Researcher: The target is the archaeal A-type ATP synthase subunit F, with this sequence: MAKEQVGNIAVVGERALVLGFRLIGVENSFMAEGKKGVEKLLELYKSKKYSLIMASENIKSDMDRKMLDTIETSTNPLVVFIPLPGGKEEESVSELAKRILGVDISG

The starting nanobody, numbered sequentially along its chain, is: DVQLVESGGGLVQPGGSLRLSCVASGFELFFFAMGWVRQAPGKGLEWVSDIRASGDTNYADSVKGRFAISRDNAKNTLYLQMNRLKPEDTAVYYCARHSSPESPGTVAGIDIAGQGTQVTVSS

Here is the predicted structure of the unmutated complex.
Amino acid sequence: MAKEQVGNIAVVGERALVLGFRLIGVENSFMAEGKKGVEKLLELYKSKKYSLIMASENIKSDMDRKMLDTIETSTNPLVVFIPLPGGKEEESVSELAKRILGVDISG
Amino acid sequence: DVQLVESGGGLVQPGGSLRLSCVASGFELFFFAMGWVRQAPGKGLEWVSDIRASGDTNYADSVKGRFAISRDNAKNTLYLQMNRLKPEDTAVYYCARHSSPESPGTVAGIDIAGQGTQVTVSS
């Protein structure tokens, strides 16, 4: 089990996103939406504890352009915005989590 | 180097207004809780207002409804709009950065502050 790689990953977003990633072993999954989601994302980014942060795409609506420019150009940590299934994407949270974890989670 | 530079202070009559500015350099201010503290002659530091990274604002009871904190993240600048000024608002005002986003609402946890700008409210 690659616990160290999972430990370097954080997730922030809606309940469905958090639960989906927790089920496959991502312990650093935080339920936060709206302005609280922005605060949590920035906290996780600044902490330097994670190499990959996965955030609900819905958090973007509460971020200004300067915040988005800074976060989206980052390579360490890498921040990926995830569309939720049942909103505008058909891909399930668990399938998306497996794809992300199977592609390149190790550093 | 991390630096905060305040400006906009001055002498104003009671009931007047001033707008303080604080330009940050060496860091992006939106990552931090930022705020204003003040020191009246012969007194200690008093917390005035803060703005969280999210943009949420808080105010000391003594200034609520009269002062408005804001920021322009593109210009890396923090502001304090002070309206209906009273003689008891006379103080040196300092722009402050908190070491943790969890510290707003106090003077504790400030890790950097500017040189201050004098505000004097007198007829």

Modeller: All the structures and binding outcomes discussed here come from computation, and none has been measured.

Researcher: The first step makes D56Y and E102N in the binder. How does it fare?

Modeller: It is a poorer predicted binder, so the starting design remains the template. Binder Asp56 has a salt bridge with target Lys35, while binder Glu102 sits near the like-charged target Glu43. The variant has no reliable pose. Losing the bridge may outweigh any relief from repulsion, but the two effects are not separated.

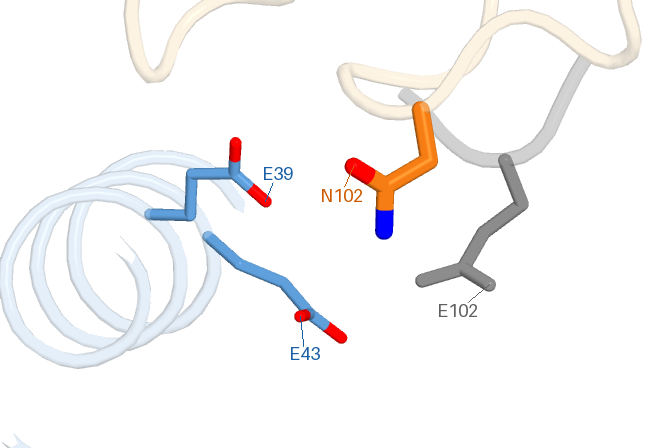
E102N is overlaid on the earlier pose near target Glu39 and Glu43, with the old side chain gray, the new one orange and target residues blue. Dashes in these pictures mark polar contacts in a single prediction; some don't hold up in repeat predictions, and the text doesn't count them.

Researcher: What about A53N with A108D?

Modeller: That pair is superior by the score and becomes the template. Binder Ala53 only grazes target Leu42 and Met67, whereas Asn53 rests against target Glu39. Binder Asn73 and Pro101 gain packing against target Asp64 and Glu43 respectively, though binder Ser54 loses its hydrogen bond to Glu39. Position 108 has no lasting target contact either way, so Asn53 is the likelier contributor, although it is not tested alone.

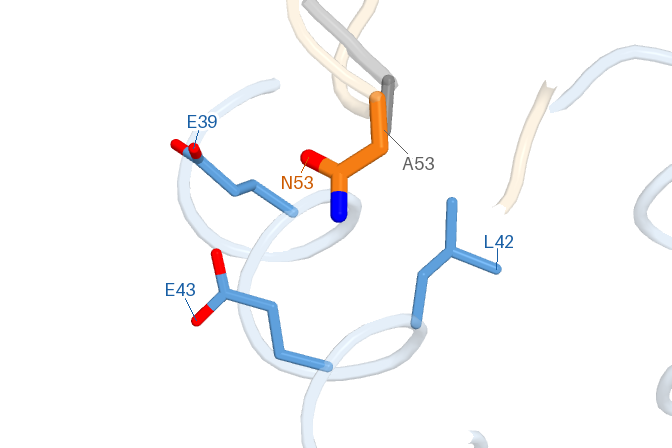
A53N is shown with target Glu39, Leu42 and Glu43.

Researcher: And F32Y together with R52Y?

Modeller: The score is about level, and the template stays. Binder Tyr32 lies against target Lys46 as the phenylalanine does. Binder Arg52 gives up its salt bridge with target Glu39, and Tyr52 finds no steady partner. Binder Asn73 also stops packing against target Asp64. The contacts do not explain why these losses cost so little.

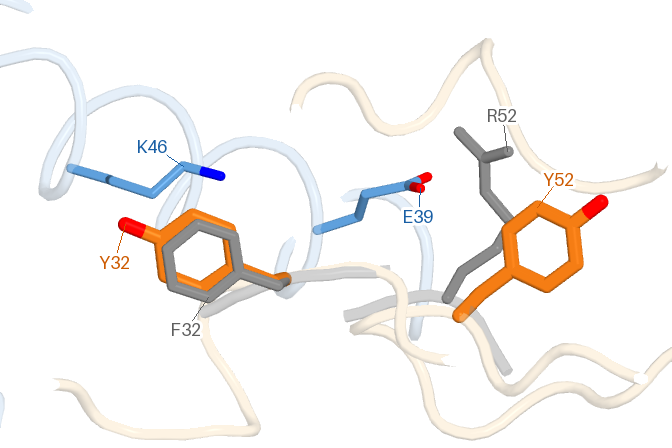
F32Y and R52Y appear with target Glu39 and Lys46.

Researcher: What does R52S do by itself?

Modeller: It gives a far poorer predicted binder and is dropped. Arg52 pairs with target Glu39, but with serine the binder cannot be placed with confidence. Since tyrosine is tolerated in the previous step, charge alone seems an incomplete explanation, and side-chain bulk may matter too.

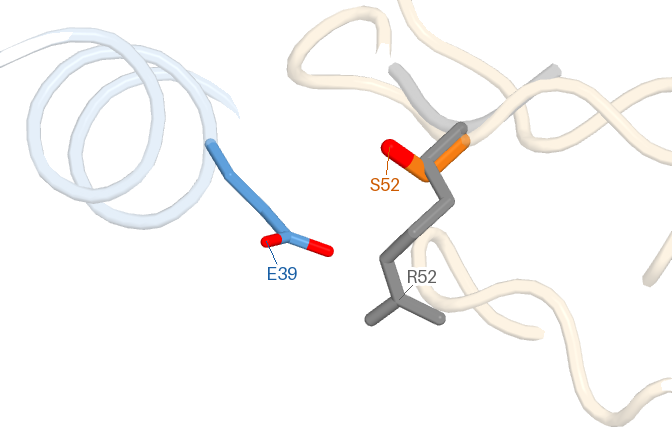
R52S is laid onto the earlier pose beside target Glu39.

Researcher: Suppose the substitutions are F30W and R52K.

Modeller: The result is far inferior by the score, and neither is kept. Binder Phe30 nestles among target Leu42, Lys66, Met67 and Thr70, and the variant yields no dependable pose. Tryptophan may be too large for that site, or lysine may not reproduce arginine's pairing with target Glu39 despite sharing its charge.

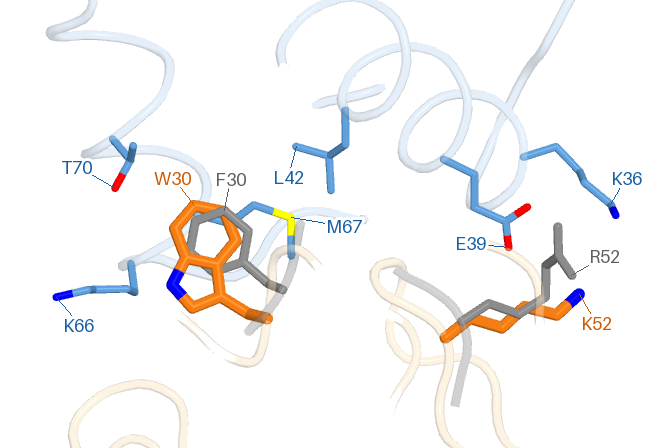
F30W and R52K are shown with target Lys36, Glu39, Leu42, Lys66, Met67 and Thr70.

Researcher: How do F31L and S54R fare?

Modeller: They make a much poorer predicted binder, so the template is unchanged. Binder Phe31 lies against target Leu42, Tyr45, Lys46 and Thr70, and binder Ser54 against target Lys35 and Glu39. The variant's placement is uncertain. A long, positive arginine could crowd or repel target Lys35, but this step alone cannot assign the loss.

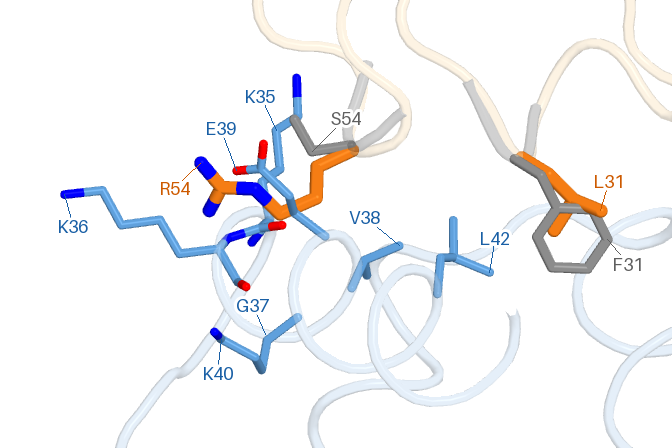
F31L and S54R are overlaid on the earlier pose near target residues including Lys35, Glu39 and Leu42.

Researcher: And F31L alone?

Modeller: This is a better predicted binder, and it becomes the template. Binder Leu31 keeps the packing against target Leu42, Tyr45 and Lys46, along with the backbone hydrogen bond to Lys46. It no longer reaches target Thr70, and binder Asn73 loses its packing against target Asp64. Added contacts do not explain the gain, so perhaps leucine simply fits more comfortably. The comparison also points to S54R as the damaging part of the previous step.

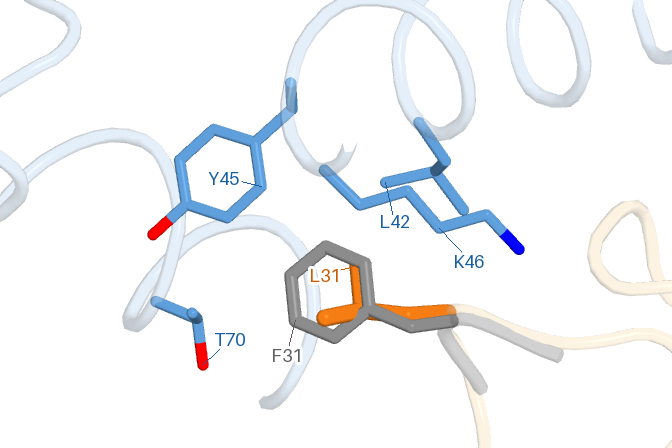
F31L is shown with target Leu42, Tyr45, Lys46 and Thr70.

Researcher: What happens with R52N and N53F?

Modeller: By the score they are far inferior, and both are discarded. In the template, binder Arg52 bridges to target Glu39, while binder Asn53 touches target Glu39 and Leu42 and hydrogen bonds to Glu43. No convincing pose remains, plausibly because two neighbouring polar interactions with this acidic patch are disturbed together.

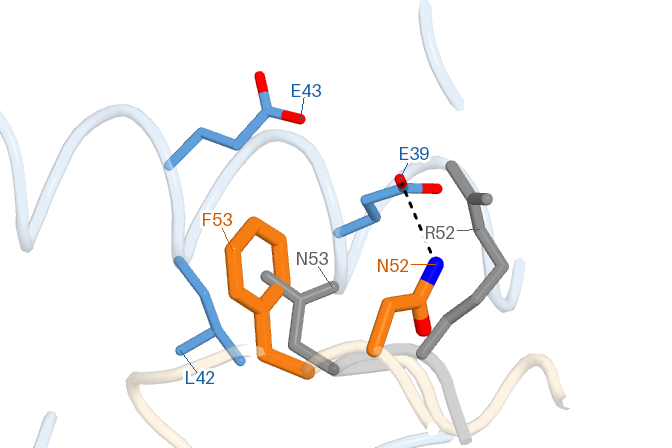
R52N and N53F appear with target Glu39, Leu42 and Glu43.

Researcher: What comes of F32D and S54D?

Modeller: The pair is inferior by the score and is not carried forward. Binder Asp32 trades packing against target Lys46 for a salt bridge, and binder Asp54 gains a bridge to target Lys36. However, Asp54 also sits near the negative target Glu39. Binder Asn53 and Pro101 lose their respective hydrogen bond and packing with target Glu43, and binder Asp56 loses its bridge to target Lys35. The new charge pairs apparently do not repay those costs.

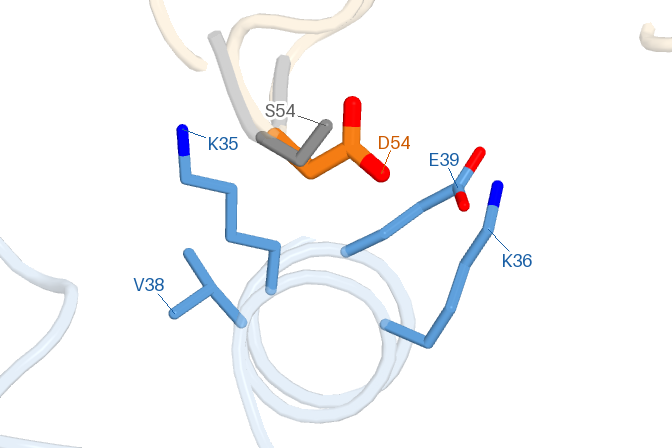
S54D is shown with target Lys35, Lys36, Val38 and Glu39.

Researcher: How about L31Y with R52Y?

Modeller: Predicted binding is far poorer, and the template stands. Binder Leu31 fits against target Leu42, Tyr45 and Lys46, and binder Arg52 pairs with target Glu39, but the variant has no trustworthy pose. The earlier tolerance of Tyr52 casts suspicion on the larger, more polar Tyr31, although the background differs.

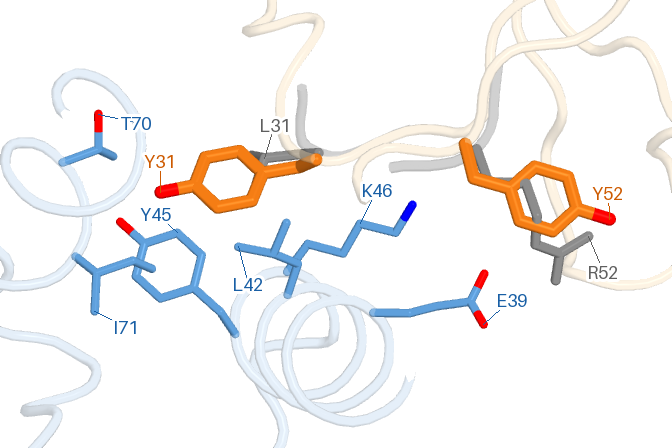
L31Y and R52Y are laid onto the earlier pose with target Glu39, Leu42, Tyr45, Lys46, Thr70 and Ile71.

Researcher: What does F32Y do on its own?

Modeller: It leaves the score essentially unchanged, so Phe32 stays. Either ring lies against target Lys46, and the added hydroxyl appears to offer nothing further.

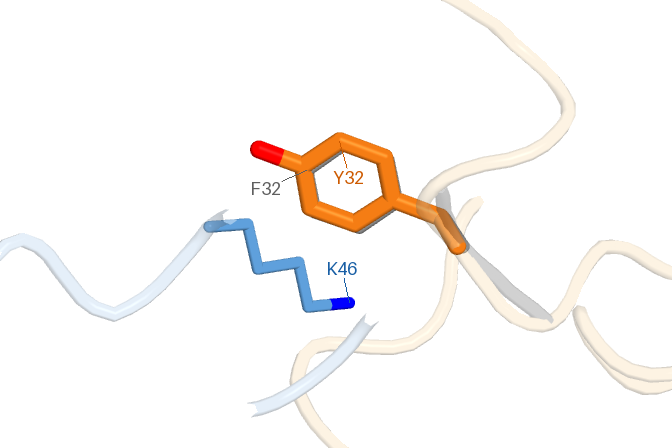
F32Y is shown beside target Lys46.

Researcher: And L31Q?

Modeller: That substitution is far inferior by the score and is set aside. Leucine's contacts with target Leu42, Tyr45 and Lys46 give way to an unresolved pose. Glutamine is broadly similar in size, so its polar amide probably suits this largely nonpolar patch badly. Burying an amide costs its hydrogen bonds to water.

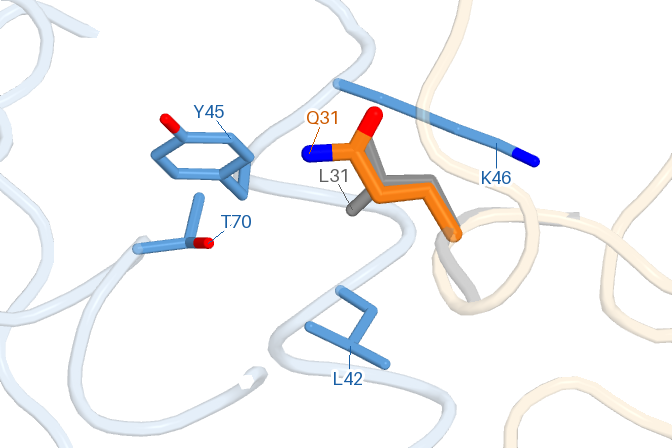
L31Q is overlaid on the earlier pose with target Leu42, Tyr45, Lys46 and Thr70.

Researcher: What about P101L and P104V?

Modeller: Together they give a better predicted binder, which becomes the template. Binder Leu101 lies against target Glu39 and Glu43, as the proline does, and binder Ser54 regains contact with Glu39. Position 104 has no stable target contact before or after. Leucine may cover the glutamates' carbon chains better, or removing two prolines may let the loop settle differently. Neither substitution can take the credit alone.

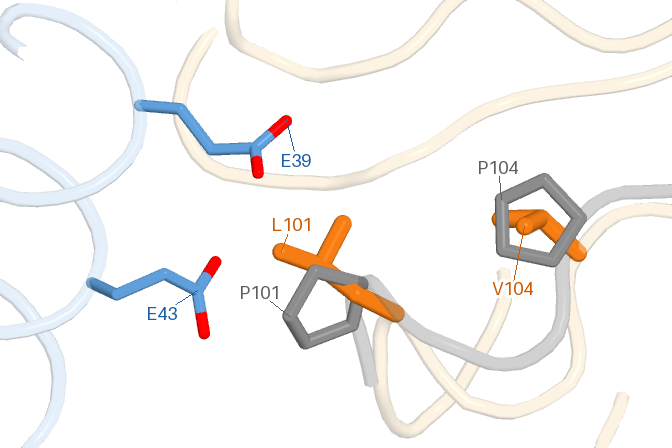
P101L and P104V appear with target Glu39 and Glu43.

Researcher: How does F32Q fare?

Modeller: It is inferior by the score, so the template keeps Phe32. Glutamine forms a hydrogen bond to target Lys46 in place of the ring's packing. An exposed hydrogen bond competes with water and may be worth less than an aromatic face along lysine's carbon chain.

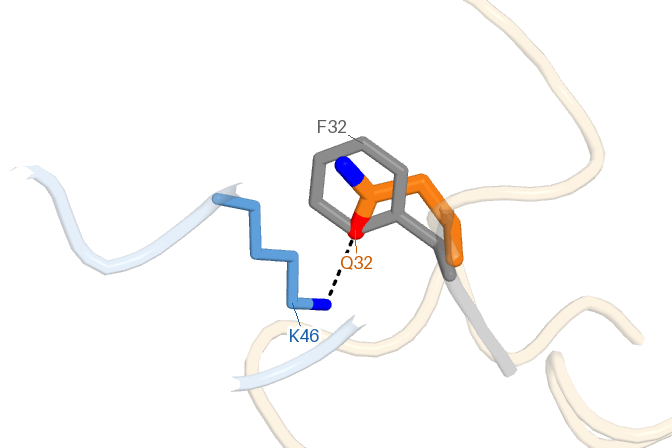
F32Q is shown beside target Lys46.

Researcher: What follows from F30I with S54T?

Modeller: A far poorer predicted binder results, and neither is retained. Binder Phe30 contacts target Leu42, Lys66, Met67 and Thr70, and binder Ser54 contacts target Lys35 and Glu39, but the variant cannot be positioned reliably. Both replacements branch close to the backbone. Isoleucine may fail to fill the ring's space, or threonine may crowd its site.

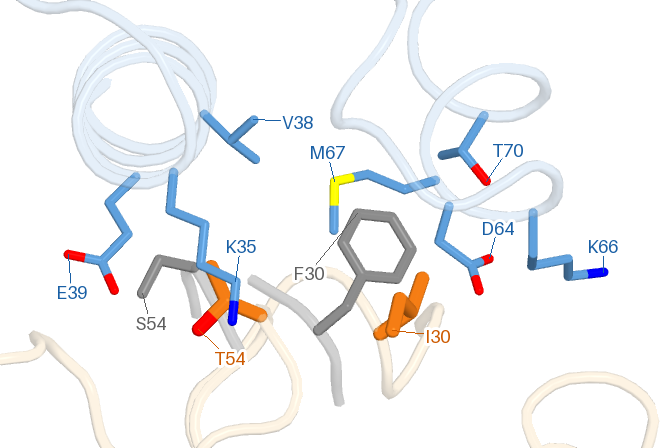
F30I and S54T are shown with target residues including Lys35, Glu39, Lys66, Met67 and Thr70.

Researcher: And L31F with N53A, which restores two starting residues?

Modeller: That is far inferior by the score, so Leu31 and Asn53 stay. Binder Phe31 adds packing against target Lys46 and Thr70, and binder Ser54 recovers its hydrogen bond to target Glu39. But binder Ala53 only brushes target Glu39, Leu42 and Met67 and lacks the hydrogen bond to Glu43, which binder Leu101 also stops touching. This agrees with the earlier gains without dividing the loss between the two positions.

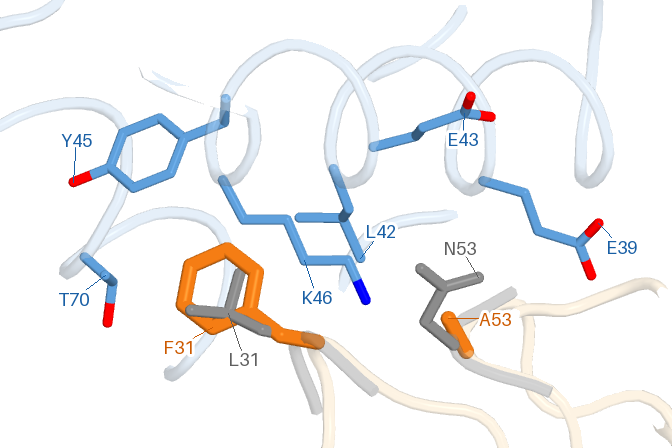
L31F and N53A appear with target Glu39, Leu42, Glu43, Tyr45, Lys46 and Thr70.

Researcher: What does F32L do?

Modeller: It makes a much poorer predicted binder and is not kept. Binder Phe32 rests on target Lys46, while the leucine variant has no credible pose. Hydrophobicity alone seems insufficient here, and the tolerance of tyrosine suggests that a flat aromatic ring is what counts.

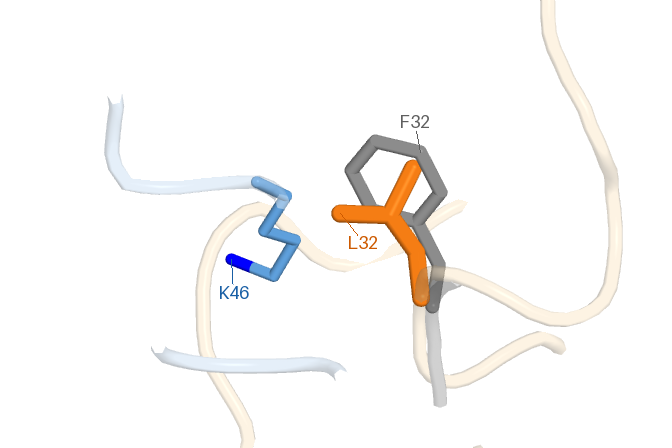
F32L is shown beside target Lys46.

Researcher: Which design is best overall?

Modeller: The template carrying F31L, A53N, P101L, P104V and A108D. It is far superior to the start by the score, with moderate confidence in its predicted interface. Its sequence is: DVQLVESGGGLVQPGGSLRLSCVASGFELFLFAMGWVRQAPGKGLEWVSDIRNSGDTNYADSVKGRFAISRDNAKNTLYLQMNRLKPEDTAVYYCARHSSLESVGTVDGIDIAGQGTQVTVSS

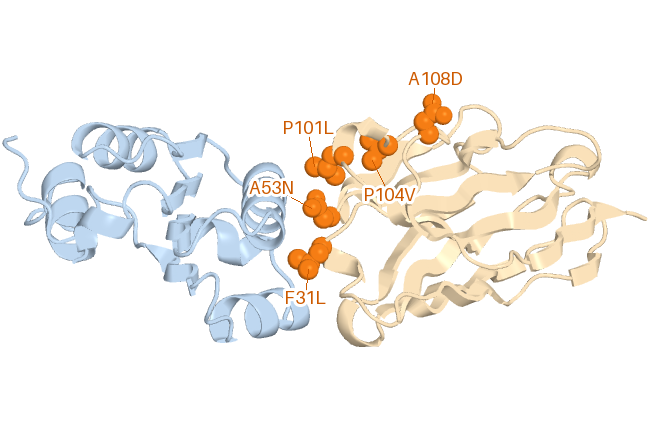
The whole final complex shows the target in pale blue and the binder in pale orange, with side chains that differ from the start as orange spheres.

Researcher: What does this target want from a binder?

Modeller: The predictions favor a closely fitted nonpolar cluster against the target's helices. Binder Phe30 sits among target Leu42, Lys66, Met67 and Thr70, although its replacements are only tested in pairs. At binder position 31, leucine is favored over phenylalanine and strongly over glutamine, touching target Leu42 and Tyr45 with a backbone hydrogen bond to Lys46. Binder position 32 does best with phenylalanine or tyrosine against that same lysine.

Beside this cluster, they favor polar partners for the target's charges: binder Arg52 for target Glu39, Asn53 for target Glu43, and a small serine at 54 against target Lys35 and Glu39. Binder Leu101 covers both glutamates. Binder Asp56 pairs with target Lys35, while binder Glu28 and Asn73, neither of them varied, engage target Lys66 and Asp64 respectively.

The predictions argue against polar side chains at binder position 31, losing the ring at 32, shrinking 52 to serine and, less certainly, adding bulk or charge at 54. A new salt bridge or hydrogen bond need not improve predicted binding when it displaces packing that already fits.